Q: What surface does this minibinder cover on its target, a MarR family transcriptional regulator from the Rhizobium/Agrobacterium group?

Target: MHRNPNDPKAVFGGAIVVFARRWRMFIDEKLAESGLTDASWTPLIYLHRLGDGLLQKELAAASGLDESSLVRLIDILSQRGLLERRIDPDDRRARRLYLTDDGRQTAAAIRLQLVALENELLADFSDGDVAAVLGICEGVEAKIEKAKSEIKARG

Starting binder: MSKFKKLSKKEIIKLAAKNAEKLLKSNNPEVKELLKEIVKNLPGIDVDKYDLTDEDDVKKLIQDVIENIKDKLASEIAPQELSQKLQ

A model of the two together, with the target as the first chain:
Amino acid sequence: MHRNPNDPKAVFGGAIVVFARRWRMFIDEKLAESGLTDASWTPLIYLHRLGDGLLQKELAAASGLDESSLVRLIDILSQRGLLERRIDPDDRRARRLYLTDDGRQTAAAIRLQLVALENELLADFSDGDVAAVLGICEGVEAKIEKAKSEIKARG
Amino acid sequence: MSKFKKLSKKEIIKLAAKNAEKLLKSNNPEVKELLKEIVKNLPGIDVDKYDLTDEDDVKKLIQDVIENIKDKLASEIAPQELSQKLQ
């Protein structure tokens, strides 16, 4: 035995990318079985988690959706009476997002399904194990943000 | 063209009841708050009256929600639909 295939730091980045894609695909498939057949539920979930009054760009950043895709989804959700856009009275170029009562009920039901699915996927792992993974991700994200700020400050 | 179909209140409550049953053995603190938002303004349901760490209370909440849905459906269903259910 001469090969050492186990260098976790060497494979971490590729593994996380594949994992995130597979995680999202599984969730989408399970929600589709319940009649939630497209990504338009994503803005509801993030707005519900983060709170009313978010700027549209803040929701895009949090949800990972590009802004043009988010605009289209917000239009659909607004037409269905699930959320509202309100123009910020102090900045007419700013749009802030609010869940309606129907939107809040819908988001809560979807989030309950997500909690159930995630509990099943994570059932064999302790809270400590999960917290350690989250800590690594947060620490790496902080380093990425610092590096990006230093590049922007020099340009 | 929209692909998203708004869930009816009946569909929302059925989805919530199904997923609440899966969470009977979970101590997730969000479950109670999510259920409160889902059943907001339903007469006869007050989630605060149930101990969500107690399996029997969670089952009773789910049963009470299901019964509330059935009562609401009976008041909104056309007679033709009720006749189909009785066959």

A: Mainly one target helix, from Asp102 to Asn119, against which the binder lays its first two helices. The binder's N-terminal loop reaches toward the target's Leu36 and Arg80. All structures and outcomes here are computed, and none is measured.

Q: The first trial pairs E37D with N41Y. In the binder's second helix, Glu37 hydrogen-bonds to target His48 and leans on Arg104, while Asn41 has no lasting contact. Does the pair weaken or strengthen the predicted grip?

A: Neither, it is essentially unchanged, so the starting design remains the running best. Asp37 keeps the hydrogen bond, and Tyr41 reaches target Asp101 and Gln105 without a net gain.

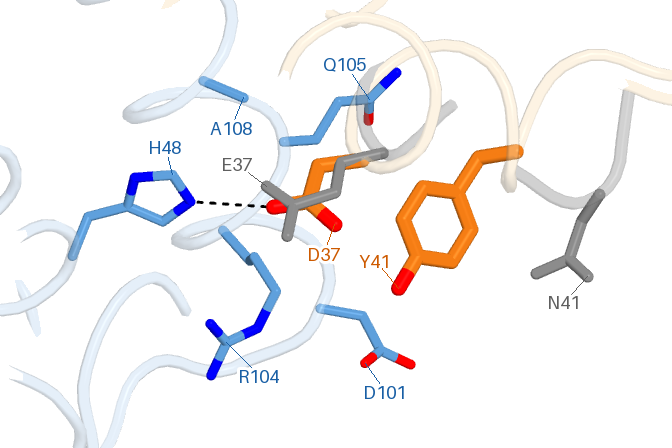
E37D and N41Y near target His48, Asp101 and Gln105, with old side chains gray, new ones orange and target residues blue. Here and below, any dashes link polar atoms that lie close in one sampled model; the discussion ignores those that don't recur across predictions.

Q: Next come F4S and K6T in the N-terminal loop. Phe4 touches target Ser40, Ile76 and Arg80; Lys6 touches Arg80 and Leu82 and forms a salt bridge with Asp102. Would this variant be preferred?

A: No, neither is predicted to bind better. Ser4 only grazes the target, and Thr6 hydrogen-bonds to its Arg80. The lost ring and salt bridge seem dispensable.

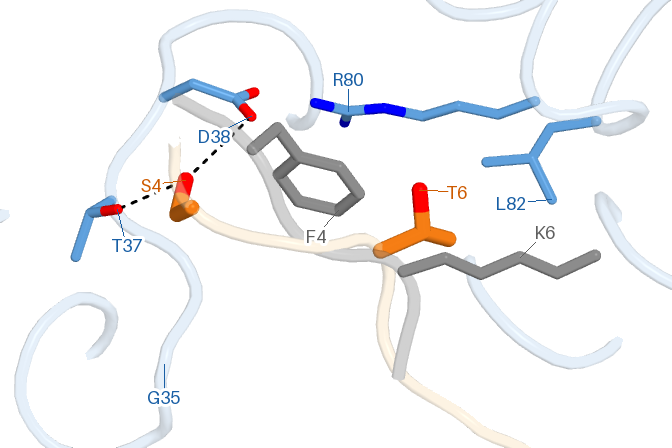
F4S and K6T near target Thr37, Asp38 and Arg80.

Q: Would binding be better or worse after K6L and L7F, which replace that same lysine and a leucine resting on target Leu36?

A: It should be similar, by prediction. Leu6 lies against target Arg80 and Phe7 still meets Leu36, again suggesting a tolerant loop.

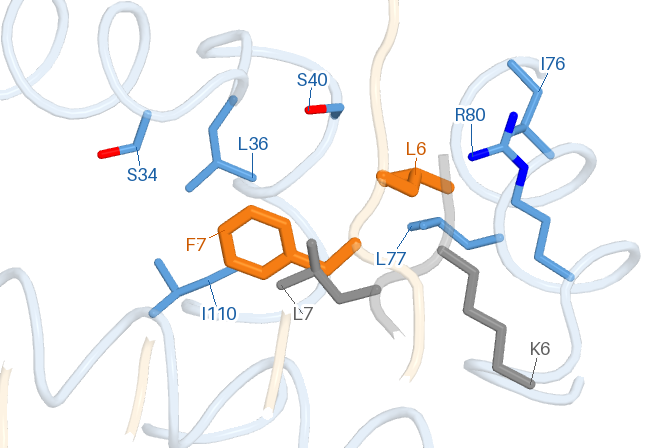
K6L and L7F near target Leu36 and Arg80.

Q: Leu24, in a binder loop, makes no steady contact. Would L24A give me a better binder?

A: No, an equivalent one is expected. Ala24 also stays clear of the target, so the running best stands.

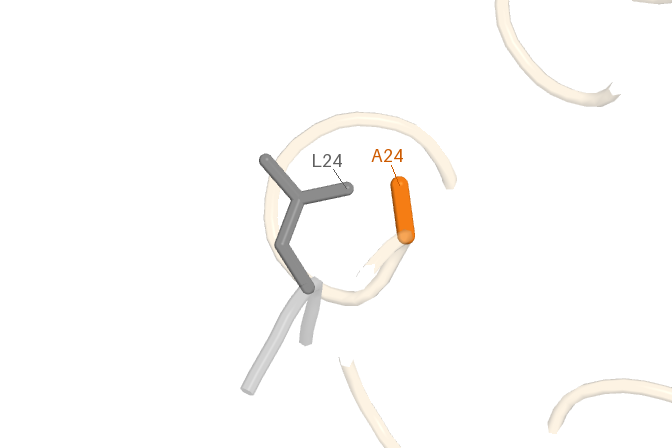
L24A, with no target residue close enough to draw.

Q: Ala16, in the binder's first helix, just brushes target Leu112. What does A16G do to the grip?

A: It strengthens the predicted grip, and becomes the running best. Gly16 skims target Ala109 and Leu112, and the binder's Ile38 now reaches Leu112, while Lys6 leaves Arg80 and Leu82. Glycine usually costs helix stability, but removing the methyl group may let the helices sit closer.

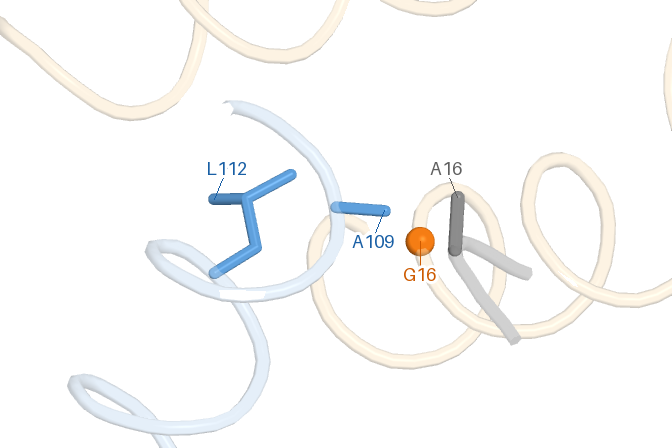
A16G opposite target Ala109 and Leu112.

Q: Lys9, early in that helix, forms a salt bridge with target Asp102. Would K9N be preferred over the running best?

A: Yes, it is predicted to bind better and is carried forward. Asn9 hydrogen-bonds to target Arg80, including its backbone, and touches Leu82. The binder's Ile12 also gains target Leu36 and Ile110. A short amide that both donates and accepts hydrogen bonds may anchor this end better than a flexible lysine.

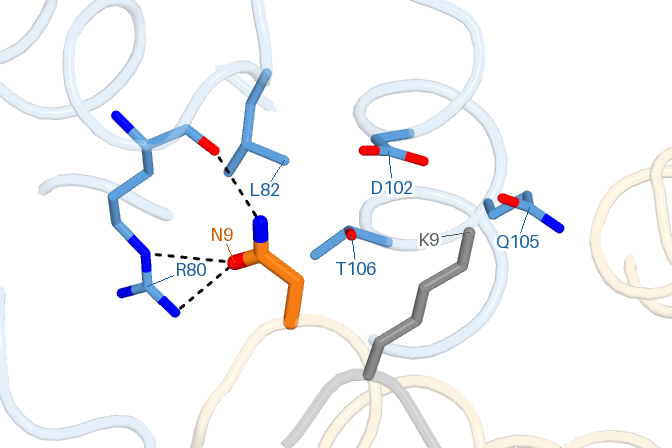
K9N among target Arg80, Leu82 and Asp102.

Q: Ile12 now nestles against target Leu36, Thr106 and Ile110, and the binder's Leu34 against Ala108, Arg111 and Leu112. Is binding better or worse after I12L with L34Q?

A: Far worse in the prediction, which finds no reliable placement for the binder. Reshaping one hydrophobic contact and making another polar could each disturb the fit, and this trial cannot separate them.

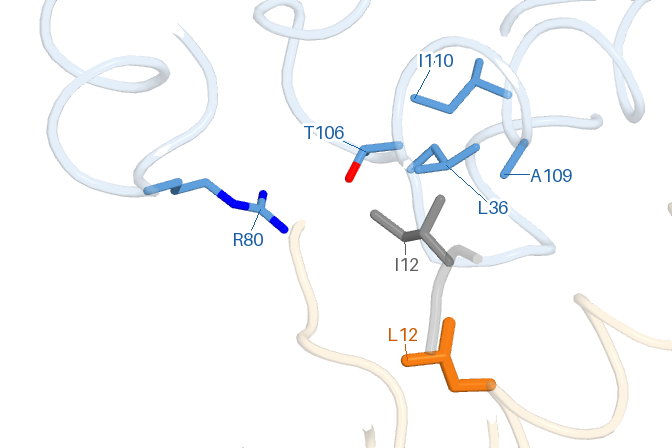
I12L beside target Leu36, Thr106 and Ile110.

Q: Ile13, in the first helix, lies against target Gln105. Would I13Q yield a better binder?

A: No, a worse one is predicted, although Gln13 keeps that contact and adds hydrogen bonds to target Asp102 and Thr106. Those bonds may not repay the cost of stripping water from a polar group and losing a hydrophobic one.

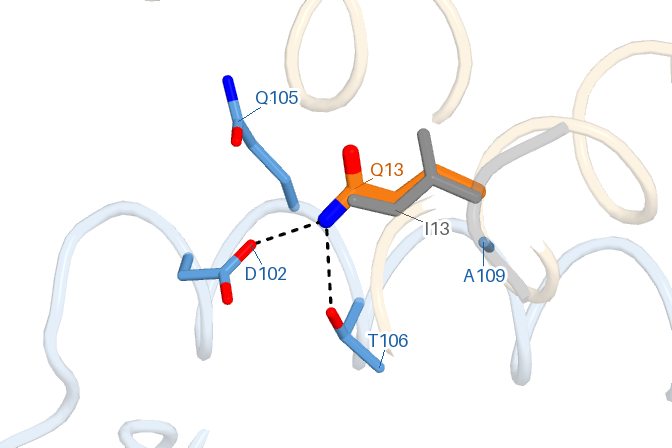
I13Q near target Asp102, Gln105 and Thr106.

Q: L34V alone shortens the leucine that covers target Ala108, Arg111 and Leu112. Does it weaken or strengthen the grip?

A: It greatly weakens the modelled grip. Val34 no longer reaches target Ala108, and the binder's Ala20 and Val31 both lose Leu112. Valine, shorter and less suited to a helix, probably loosens the whole hydrophobic cluster.

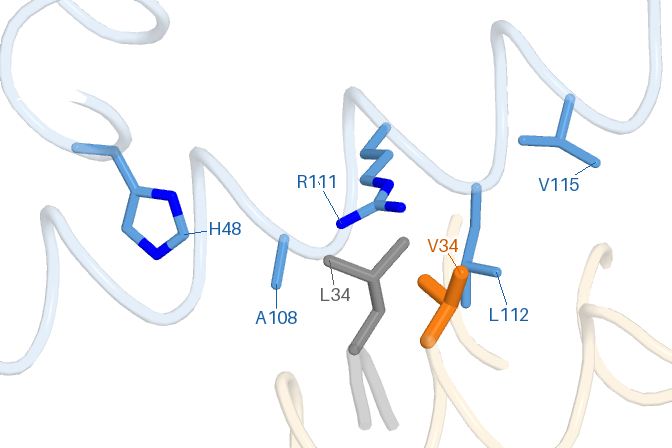
L34V facing target Ala108, Arg111 and Leu112.

Q: I12Y with E37D alters the isoleucine against target Leu36, Thr106 and Ile110, and the glutamate bonded to His48. Would this variant be preferred?

A: No, the running best is predicted to bind far better. The binder shifts position, with Tyr12 out at target Lys30 and Glu33, though Asp37 still holds His48. E37D was tolerated in an earlier pairing, so the bulky ring is the likelier cause, though it is not tested alone.

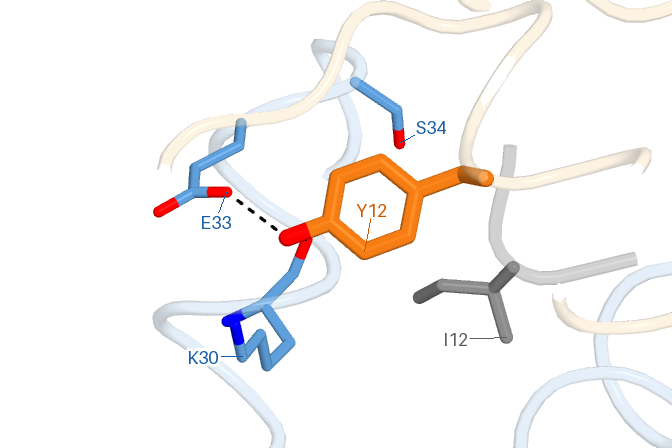
I12Y with target Lys30, Glu33 and Ser34.

Q: Gly16 lightly touches target Ala109 and Leu112. Would binding be better or worse after G16Y?

A: Much worse, as modelled, and no convincing complex emerges. With glycine ahead of alanine and tyrosine far behind, there appears to be almost no room for a side chain here.

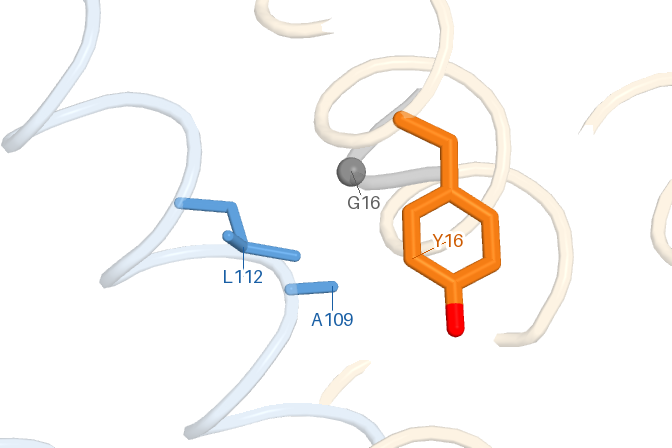
G16Y opposite target Ala109 and Leu112.

Q: Leu15, next along the binder's helix, only grazes target Ser34 and Gln113. Would L15K give me a better binder?

A: No, a far worse one is predicted, with no dependable binding position. Such light contacts do not explain the drop; perhaps leucine shields the hydrophobic interface or supports the binder's fold.

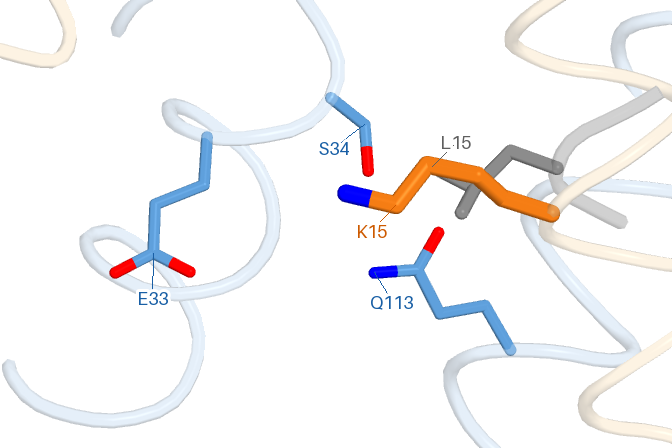
L15K near target Glu33, Ser34 and Gln113.

Q: Now N19S joins N41Y. Asn19, in the first helix, rests on target Gln113 and Ala116, while Asn41 hardly meets Asp101 and Gln105. What happens to the grip?

A: The predicted grip strengthens, making this the running best. Ser19 sits against target Leu112 and Gln113. Tyr41 spreads over Asp101, Arg104 and Gln105, with a backbone hydrogen bond to Gln105, and the binder's Ile13 gains target Ala109. A smaller residue may allow closer approach while the ring covers more surface, but neither edit can take the credit alone.

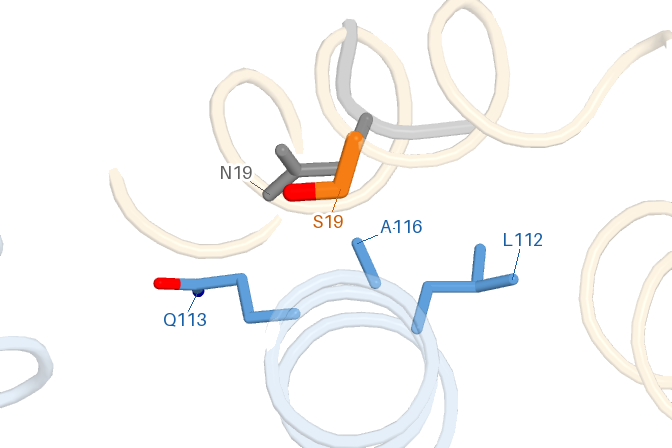
N19S beside target Leu112, Gln113 and Ala116.

Q: Asn9 holds target Arg80 through hydrogen bonds. Would N9D be preferred?

A: No, the running best is expected to bind much better. Although an acid might seem suited to arginine, Asp9 loses those bonds and merely brushes target Gln105. Aspartate cannot donate a hydrogen bond to a backbone carbonyl, and the target's nearby Asp102 may repel it.

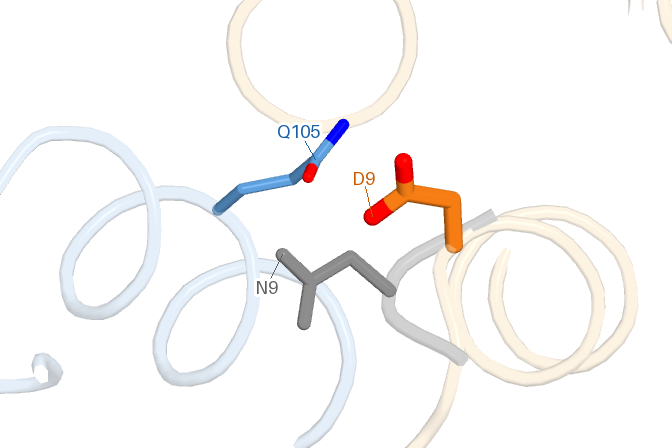
N9D near target Gln105.

Q: Met1 and Lys6, in the N-terminal loop, have no lasting target contact at this stage. Is binding better or worse after M1P and K6R?

A: Neither, the prediction is similar, and the running best stays. Pro1 makes no steady contact, and Arg6 comes near the like charge of target Arg80 at no evident cost.

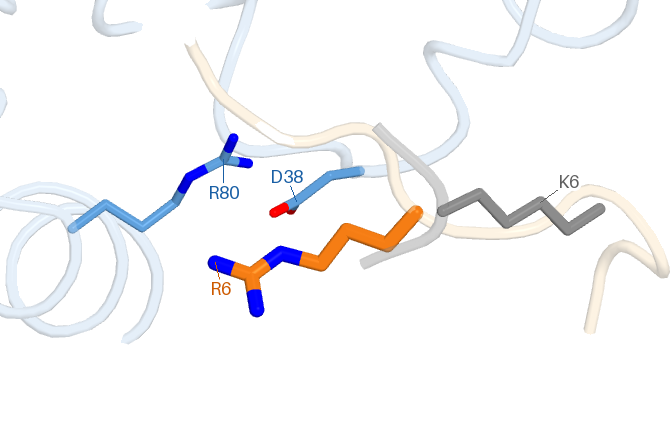
K6R near target Asp38 and Arg80.

Q: Ile38, in the second helix, covers target Ala108 and Ala109 and makes a backbone hydrogen bond to Gln105. Would I38L give a better binder?

A: No, a worse one is predicted. Leu38 keeps those contacts, but the binder's Ile13 loses target Ala109, Val31 loses Leu112, and Tyr41 loses its bond to Gln105. Moving the side chain's branch point probably nudges the neighbors out of place.

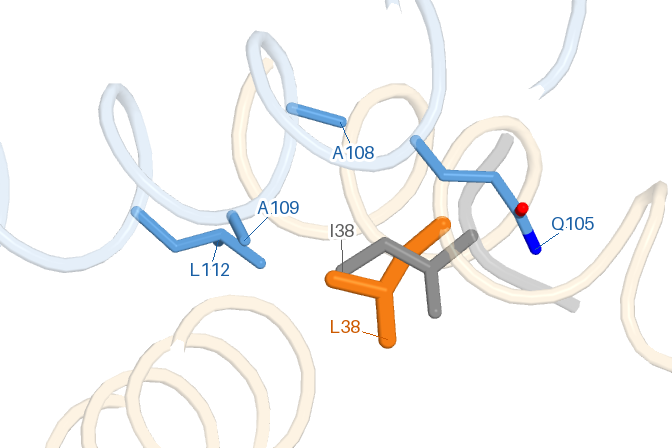
I38L against target Gln105, Ala108 and Ala109.

Q: Which design is best overall?

A: The one carrying A16G, K9N, N19S and N41Y. It is predicted to bind far better than the start, with a confidently modelled interface.

Final binder: MSKFKKLSNKEIIKLGAKSAEKLLKSNNPEVKELLKEIVKYLPGIDVDKYDLTDEDDVKKLIQDVIENIKDKLASEIAPQELSQKLQ

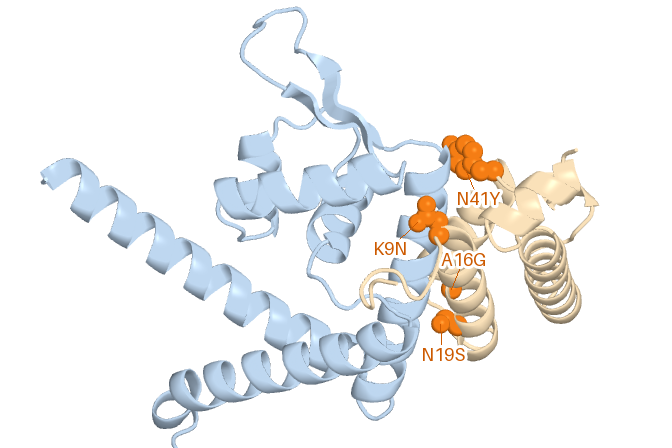
The final complex, with the target pale blue, the binder pale orange and the changed side chains as orange spheres.

Q: What does this target want from a binder?

A: The predictions favor a close hydrophobic fit along the target helix bearing Ala108, Ala109 and Leu112. On the binder, that means leucine at 34, isoleucine at 13 and 38, and probably isoleucine at 12, which was only changed in pairs. Glycine is favored at 16, apparently to leave room, and leucine at 15 despite its light contact.

Around that core, they favor a neutral amide at binder position 9 for target Arg80, and serine at 19 together with tyrosine at 41. An acid at 37 keeps a hydrogen bond to target His48, and the binder's Glu30 pairs with Arg111, though that salt bridge is untested. The N-terminal loop and position 24 tolerate the edits tried.

They disfavor bulk at 16 and probably 12, aspartate at 9, lysine at 15 and glutamine at 13, even with its extra hydrogen bonds. Even conservative swaps at 34 and 38 lower predicted binding, so shape appears to matter as much as hydrophobicity.